# Designing a minibinder for an FkbM family methyltransferase

The target is an FkbM family methyltransferase from an Acidimicrobiales bacterium.

Target sequence: MDRWTPKRMKYLKRRLGLNPRTILDVGVARGTPTLYEAFPNKRYLLIEPLDVYADAIETIVENHHATWIRKAAGAAPGNLQFHHDVAKPALSSFHDKTPLEGSSGDVRTVDVEVDTLDNIVASTSVRGPFGLKIDTEGHELDVLRGATNVLKDTEFIVAEVSVSRRFEGGYAFSEFIAECAANGFHLVDVLKIAPNRLDGPPPKFMDLFFAKKRWDADATGG

Starting binder: MTKKEEREKLEKRFKKILDEMKEEFKKSGGNEKKLKKAFKKFREEFVEFANDLETLELEEKKE

Co-folded model of the target and the binder:
């Protein structure tokens, strides 16, 4: 079942005593309403490089205490090409017989400015403690590697993590877990498995919740 | 066993956990209660796997 819900996030917030001052929403796209509902009245940095999402993001800025950072977060400053699939399902099914040669699917290449989360946060007035959400289509490990200082003051990470190498040059699932561990973060919960189909292939990615405090608050007597 | 061999064993274990989850989801036949049980079982096994991987990584950093 999909547990990426406001109810579940509010439960984790209360159980772990989470109280970030600022939430870093990396890979915003059209928004992360589950996060905004579970952590109302917080400061948000919306880190999203693609202008195609401007209308949605500007609505979030108008309705929340949020700032839009028009950059991708990564391991080092630079520029990257981002491959963005905007194909409709109907177009996809129309091309199911033409496997892979980059046929229609309306995949677009966009050059985006990249910076580290450390630099991004330092360029603003926001302050920790932080909550961190990562959904960057295969660049999740790079986000962590650029966040060495931010992670010292971060209470939780919720991330969409690849369980297989879906992208050329991508990371192994174990590398992401290891990077979290090196920064003191433990896996607390599996919020979502995708795809979540009964007759489908193995999962390609999962939404994972990490925190510095372990999941054992109920075991006070040991 | 070397740390590399231990990591390889953990990766095989992860693959096995994923395969078992796929079979349990298939067996559920779309039944919501069975899906919740299958997901709960997978979540518990996966968290244990992640904790074991975490332990191995922290031991490697001490070397």
């Amino acid at each position: 079942m999909d547990r990426w819900t406001p109810k579940r996030m509010k439960y984790l917030k209360r159980r772990l005593g989470l109280n970030p001052r600022t939430i870093l929403d990396v890979g915003v796209a059209r928004g992360t309403p589950t996060l905004y509902e579970a952590f109302p009245n917080k400061r948000y940095l919306l880190i999203e490089p693609l202008d195609v999402y401007a209308d949605a993001i500007e609505t979030i800025v108008e309705n929340h205490h949020a700032t839009w950072i028009r950059k991708a977060a990564g391991a080092a400053p630079g520029n990257l090409q981002f491959h963005h699939d905007v194909a409709k399902p109907a177009l996809s099914s129309f091309h199911d017989k033409t496997p892979l040669e980059g046929s229609s699917g309306d995949v677009r290449t966009v050059d985006v400015e990249v910076d580290t989360l450390d630099n991004i946060v330092a360029s603003t007035s926001v302050r920790g403690p932080f909550g961190l959400k990562i959904d960057t289509e295969g660049h999740e490990l790079d986000v962590l590697r650029g966040a060495t200082n931010v992670l010292k003051d971060t209470e939780f990470i919720v991330a969409e993590v690849s369980v297989s190498r879906r992208f050329e040059g991508g990371y192994a699932f174990s590398e992401f877990i290891a990077e979290c561990a090196a920064n003191g973060f433990h896996l607390v919960d599996v919020l979502k498995i995708a795809p979540n189909r009964l007759d489908g292939p193995p999962p390609k990615f999962m939404d994972l919740f990490f925190a510095k405090k372990r999941w054992d608050a109920d075991a006070t007597g040991g | 066993m070397t740390k590399k061999e231990e990591r390889e064993k953990l990766e095989k274990r992860f693959k096995k956990i994923l395969d078992e989850m796929k079979e349990e989801f298939k067996k559920s036949g779309g039944n919501e209660k069975k899906l919740k049980k299958a997901f709960k079982k997978f979540r518990e096994e996966f968290v244990e796997f992640a904790n074991d991987l975490e332990t191995l990584e922290l031991e490697e950093k001490k070397e």

All structures and binding effects here are model predictions, so experiments might show something different.

## Trial 1

Problem: Does V47->W strengthen the binder's hold on the target?

Solution: No, predicted binding gets weaker. V47, on the binder's second helix, rests against target L187. With tryptophan, the binder cannot be placed reliably, perhaps because the ring is too bulky.

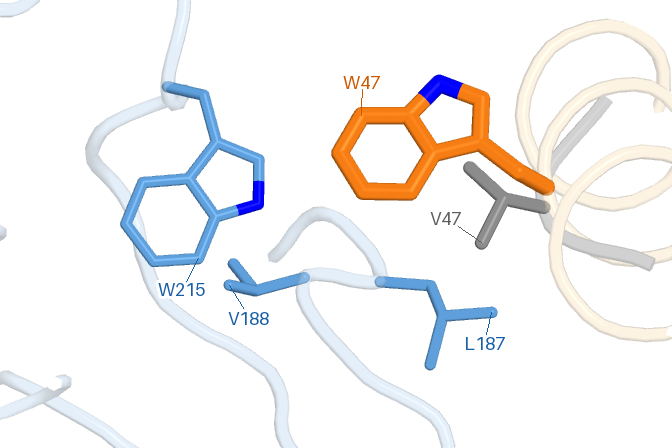
V47->W near target L187, V188 and W215, with the old side chain gray, the new one orange and target residues blue. Here and below, any dashes link polar atoms that lie close in one sampled model; some don't hold up in repeat predictions, and the text doesn't count them.

## Trial 2

Problem: Where does the variant with E11->S and F42->L stand relative to the incumbent?

Solution: Behind it in predicted binding. Binder E11, on the first helix, hydrogen-bonds to target S174, while F42 contacts target I193 and M206. Shorter side chains may miss these partners, but the new arrangement is uncertain.

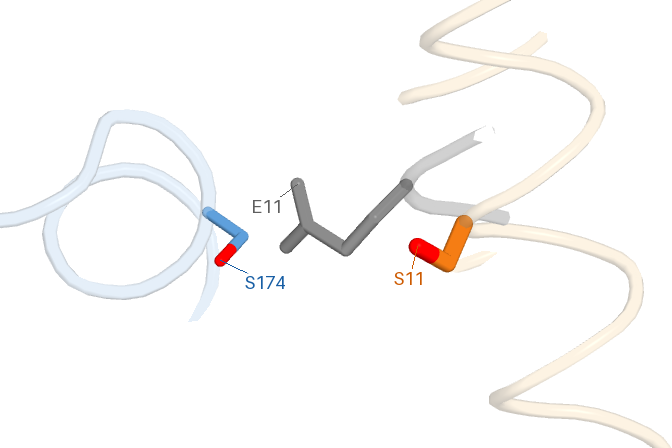
E11->S beside target S174.

## Trial 3

Problem: Are F14->L and L35->Q likely to hurt the interaction?

Solution: No, predicted binding stays about the same, and neither is kept. Originally, F14 touches target F173 and L35 touches target L198. The variant's placement is unreliable, so contacts cannot explain the tie.

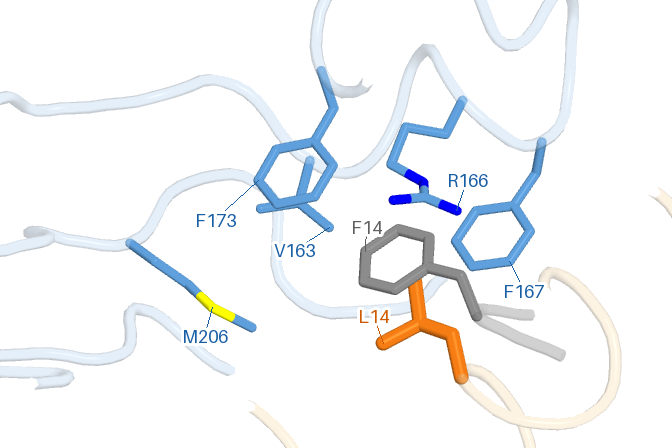
F14->L near target V163, F173 and M206.

## Trial 4

Problem: Does binding rise after K22->I?

Solution: No, it is predicted to stay flat. This first-helix position trades target P202 for neighboring P203, which binder M21 stops touching. The exchange appears to add little, and the starting design remains the incumbent.

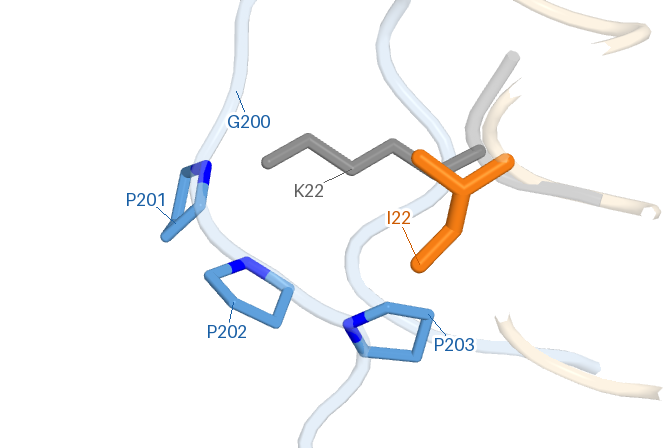
K22->I beside target P202 and P203.

## Trial 5

Problem: Is binding lower or higher after V47->L?

Solution: Much higher in the prediction, so L47 is carried forward. Leucine keeps the contact with target L187 and adds D189, while binder E54 gains a hydrogen bond to the target's L187 backbone. Leucine may supply reach without tryptophan's bulk.

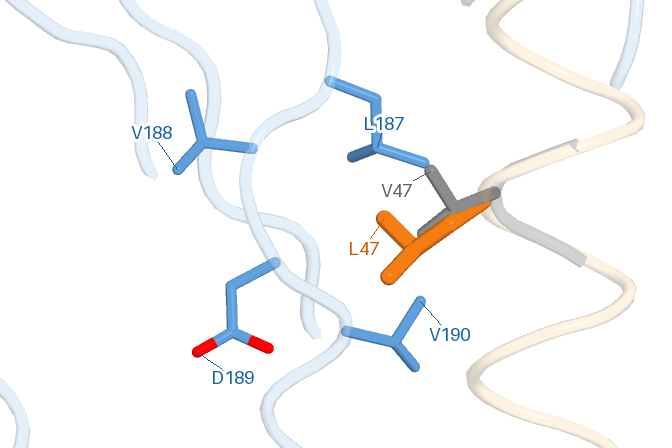
V47->L along target L187, V188, D189 and V190.

## Trial 6

Problem: Does E54->L tighten the binder's grip?

Solution: No, modelled binding is far weaker. E54, on the second helix, lies against target A181 and H186 and hydrogen-bonds to the L187 backbone. Leucine's side chain cannot form that bond, which may explain why no dependable binding arrangement emerges.

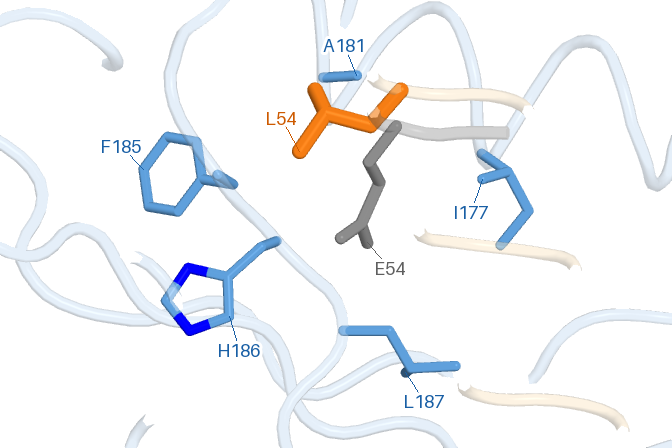
E54->L near target A181, H186 and L187.

## Trial 7

Problem: Where do F46->H and E54->L together leave the binder relative to the incumbent?

Solution: Far behind in predicted binding. Histidine replaces a nonpolar ring lying against target I193 and M206, and the new contacts are uncertain. Since E54->L is already costly alone, this says little about histidine.

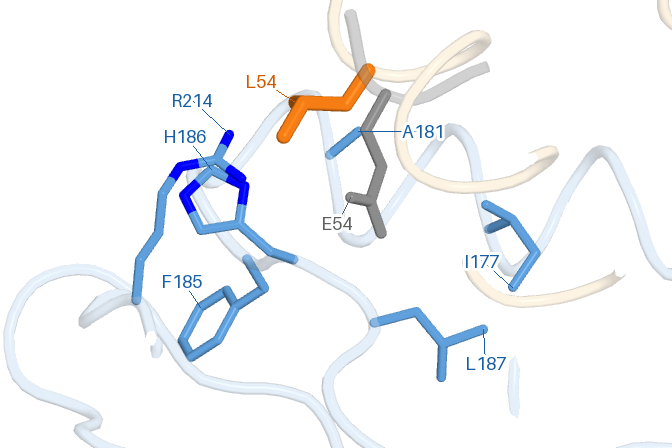
E54->L near target H186, L187 and R214.

## Trial 8

Problem: Is N51->F likely to harm the interaction?

Solution: No, it is predicted to help, and F51 joins the incumbent. N51, on the second helix, has no consistent partner. Phenylalanine lies against target R214 and adds a backbone hydrogen bond to it. Aromatic rings often pair well with arginine, a plausible reason for the gain.

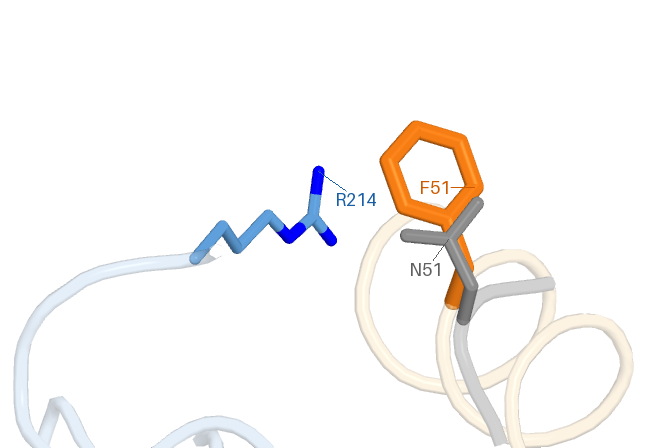
N51->F beside target R214.

## Trial 9

Problem: Does binding rise after R43->L and E57->R?

Solution: No, computed binding falls sharply. Binder R43 forms salt bridges with target D189, D216 and D218, and E57 touches target A178 and A181. Losing the bridges may matter, but the variant has no trustworthy placement and neither substitution is isolated here.

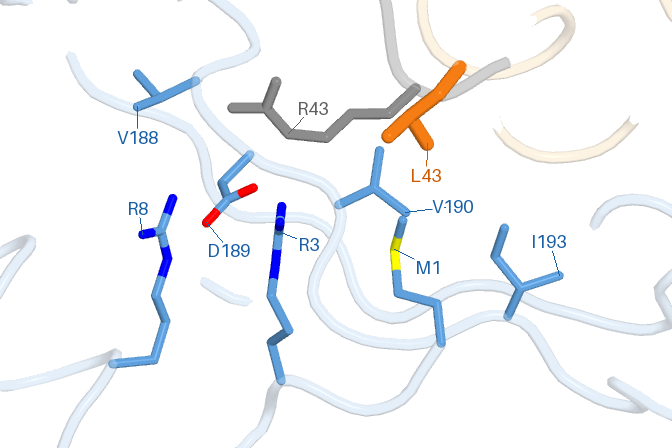
R43->L near target R3, R8, D189 and V190.

## Trial 10

Problem: Is binding lower or higher after F46->T and E57->V?

Solution: Higher, the model predicts, and both second-helix substitutions are kept. T46 retains target M206 and trades I193 for F173 and V190, while binder F42 picks up target I193 and M206. V57 adds target A182 to A178 and A181, an alanine patch that plausibly prefers valine to charged glutamate. Either substitution could be responsible.

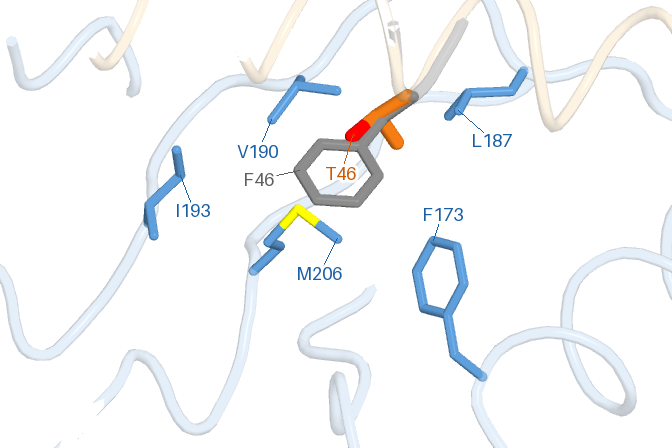
F46->T among target F173, V190, I193 and M206.

## Trial 11

Problem: How does the variant with L35->E and F51->W compare with the incumbent?

Solution: Level in predicted binding, so neither is adopted. Binder position 35 only grazes the target either way. W51 leaves target R214 and hydrogen-bonds to H186 and the L187 backbone, while binder E54 and T55 lose their bonds to target R214. Gains and losses may cancel.

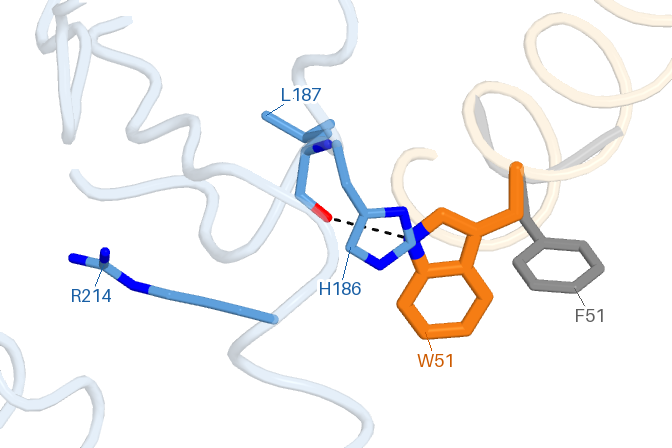
F51->W near target H186, L187 and R214.

## Trial 12

Problem: Should we expect L53->F and V57->I to hurt the interaction?

Solution: No, it is expected to stay about the same, and the incumbent stands. F53 keeps target S174 and I177 and adds A178, but I57 gives up target A181 and A182. Larger side chains seem merely to redistribute contact along this target helix.

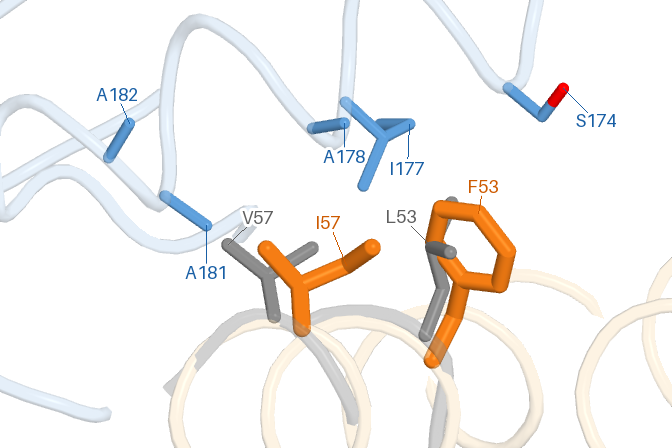
L53->F and V57->I along target S174, I177, A178, A181 and A182.

## Trial 13

Problem: Does binding go up after T46->Y?

Solution: No, computed binding stays flat, and T46 remains. Tyrosine keeps target M206 but loses F173 and V190, and binder F42 loses its contacts with target I193 and M206. Binder M21 regains target I193, though the contacts do not fully explain the tie.

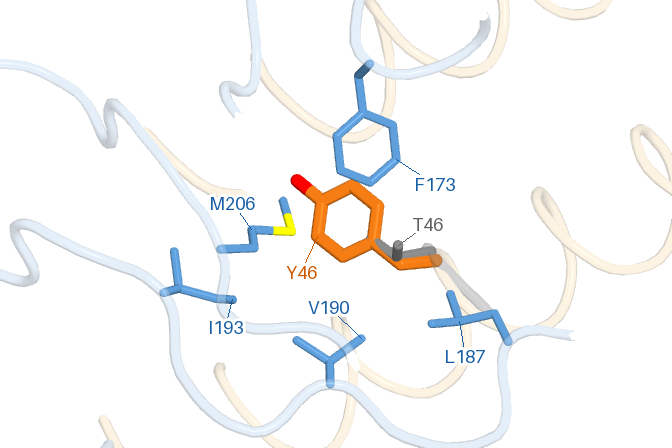
T46->Y among target F173, V190, I193 and M206.

## Trial 14

Problem: Is binding lower or higher after L35->G and E54->L?

Solution: Far lower in the prediction. G35 loses only a faint contact with target N196. L54 still touches target A181 and H186, but lacks glutamate's hydrogen bonds to H186 and the L187 backbone and its salt bridge to R214. Together with trial 6, this suggests that packing cannot replace those polar bonds.

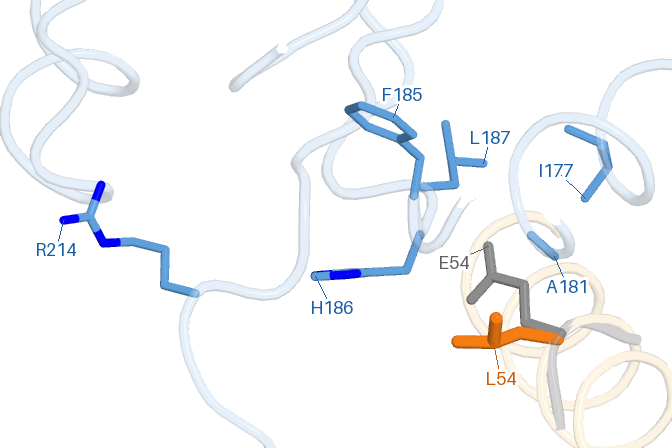
E54->L near target A181, H186, L187 and R214.

## Trial 15

Problem: Does R43->L alone strengthen the binder's hold?

Solution: No, predicted binding weakens. Leucine keeps only target V190, losing the salt bridges to target D189 and D218. These attractions apparently outweigh arginine's closeness to the target's positively charged R3 and R8.

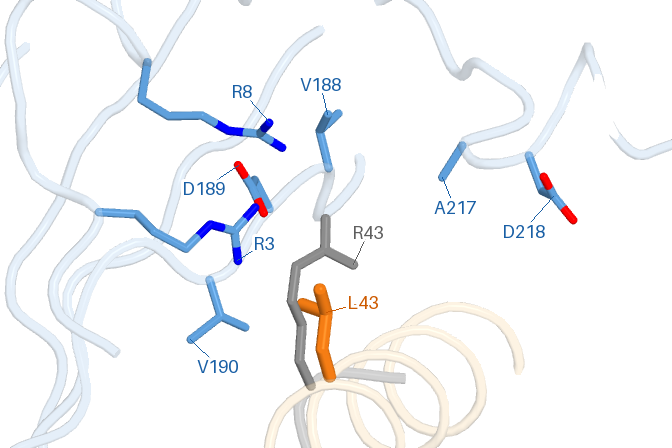
R43->L near target R3, R8, D189, V190 and D218.

## Trial 16

Problem: Where does the variant with M21->N and K40->F stand against the incumbent?

Solution: Ahead in predicted binding, and both are kept. On the second helix, K40 has no stable partner, whereas F40 rests on target M1 and R3. On the first, position 21 leaves target P203 and just brushes I193. A ring may suit target R3 better than a positive lysine does, but neither substitution is tested alone.

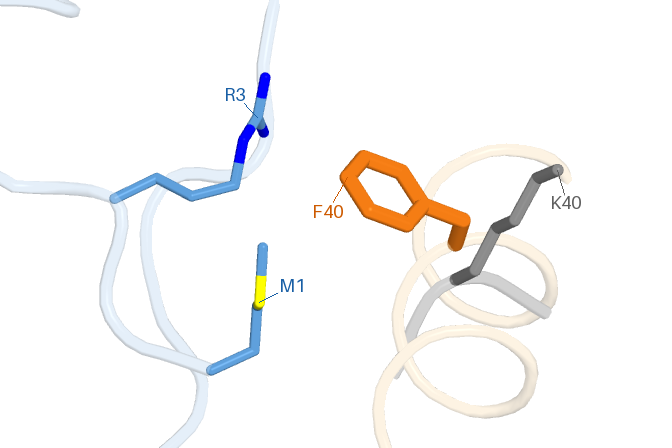
K40->F beside target M1 and R3.

## What the target wants

The best design carries M21->N, K40->F, F46->T, V47->L, N51->F and E57->V. It is predicted to bind far better than the start, with a confidently modelled interface.

Final binder: MTKKEEREKLEKRFKKILDENKEEFKKSGGNEKKLKKAFFKFREETLEFAFDLETLVLEEKKE

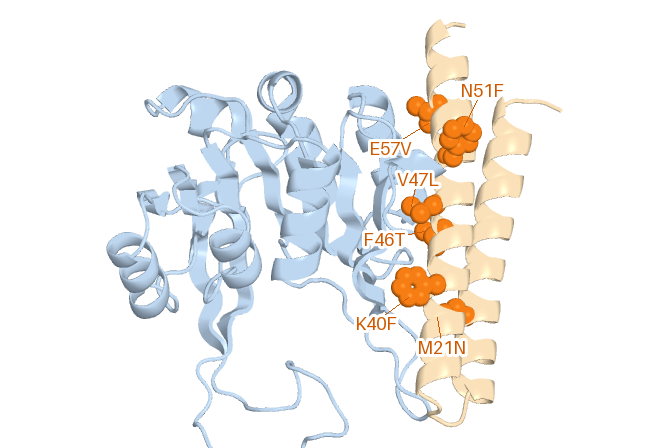
The final complex, with the target pale blue, the binder pale orange and the substituted side chains as orange spheres.

The predictions favor an interface carried mainly by the binder's second helix, with two charged anchors. E54 bonds to target H186, R214 and the L187 backbone, and R43 pairs with target D189.

Around these anchors, they favor leucine at binder position 47, along the target's L187 to D189 strand, and an aromatic ring at 51, near target R214. Phenylalanine at 40, facing target M1 and R3, and valine at 57, facing the alanine patch, also appear suitable, though each arrives with another substitution. Binder F14, F39, F42 and L53 provide further nonpolar packing, and position 46 accepts threonine or tyrosine.

The predictions argue against leucine at either charged anchor, tryptophan at 47, and shortening binder E11 and F42 together. The variants with extra bulk at 51, 53 and 57 bring no predicted gain.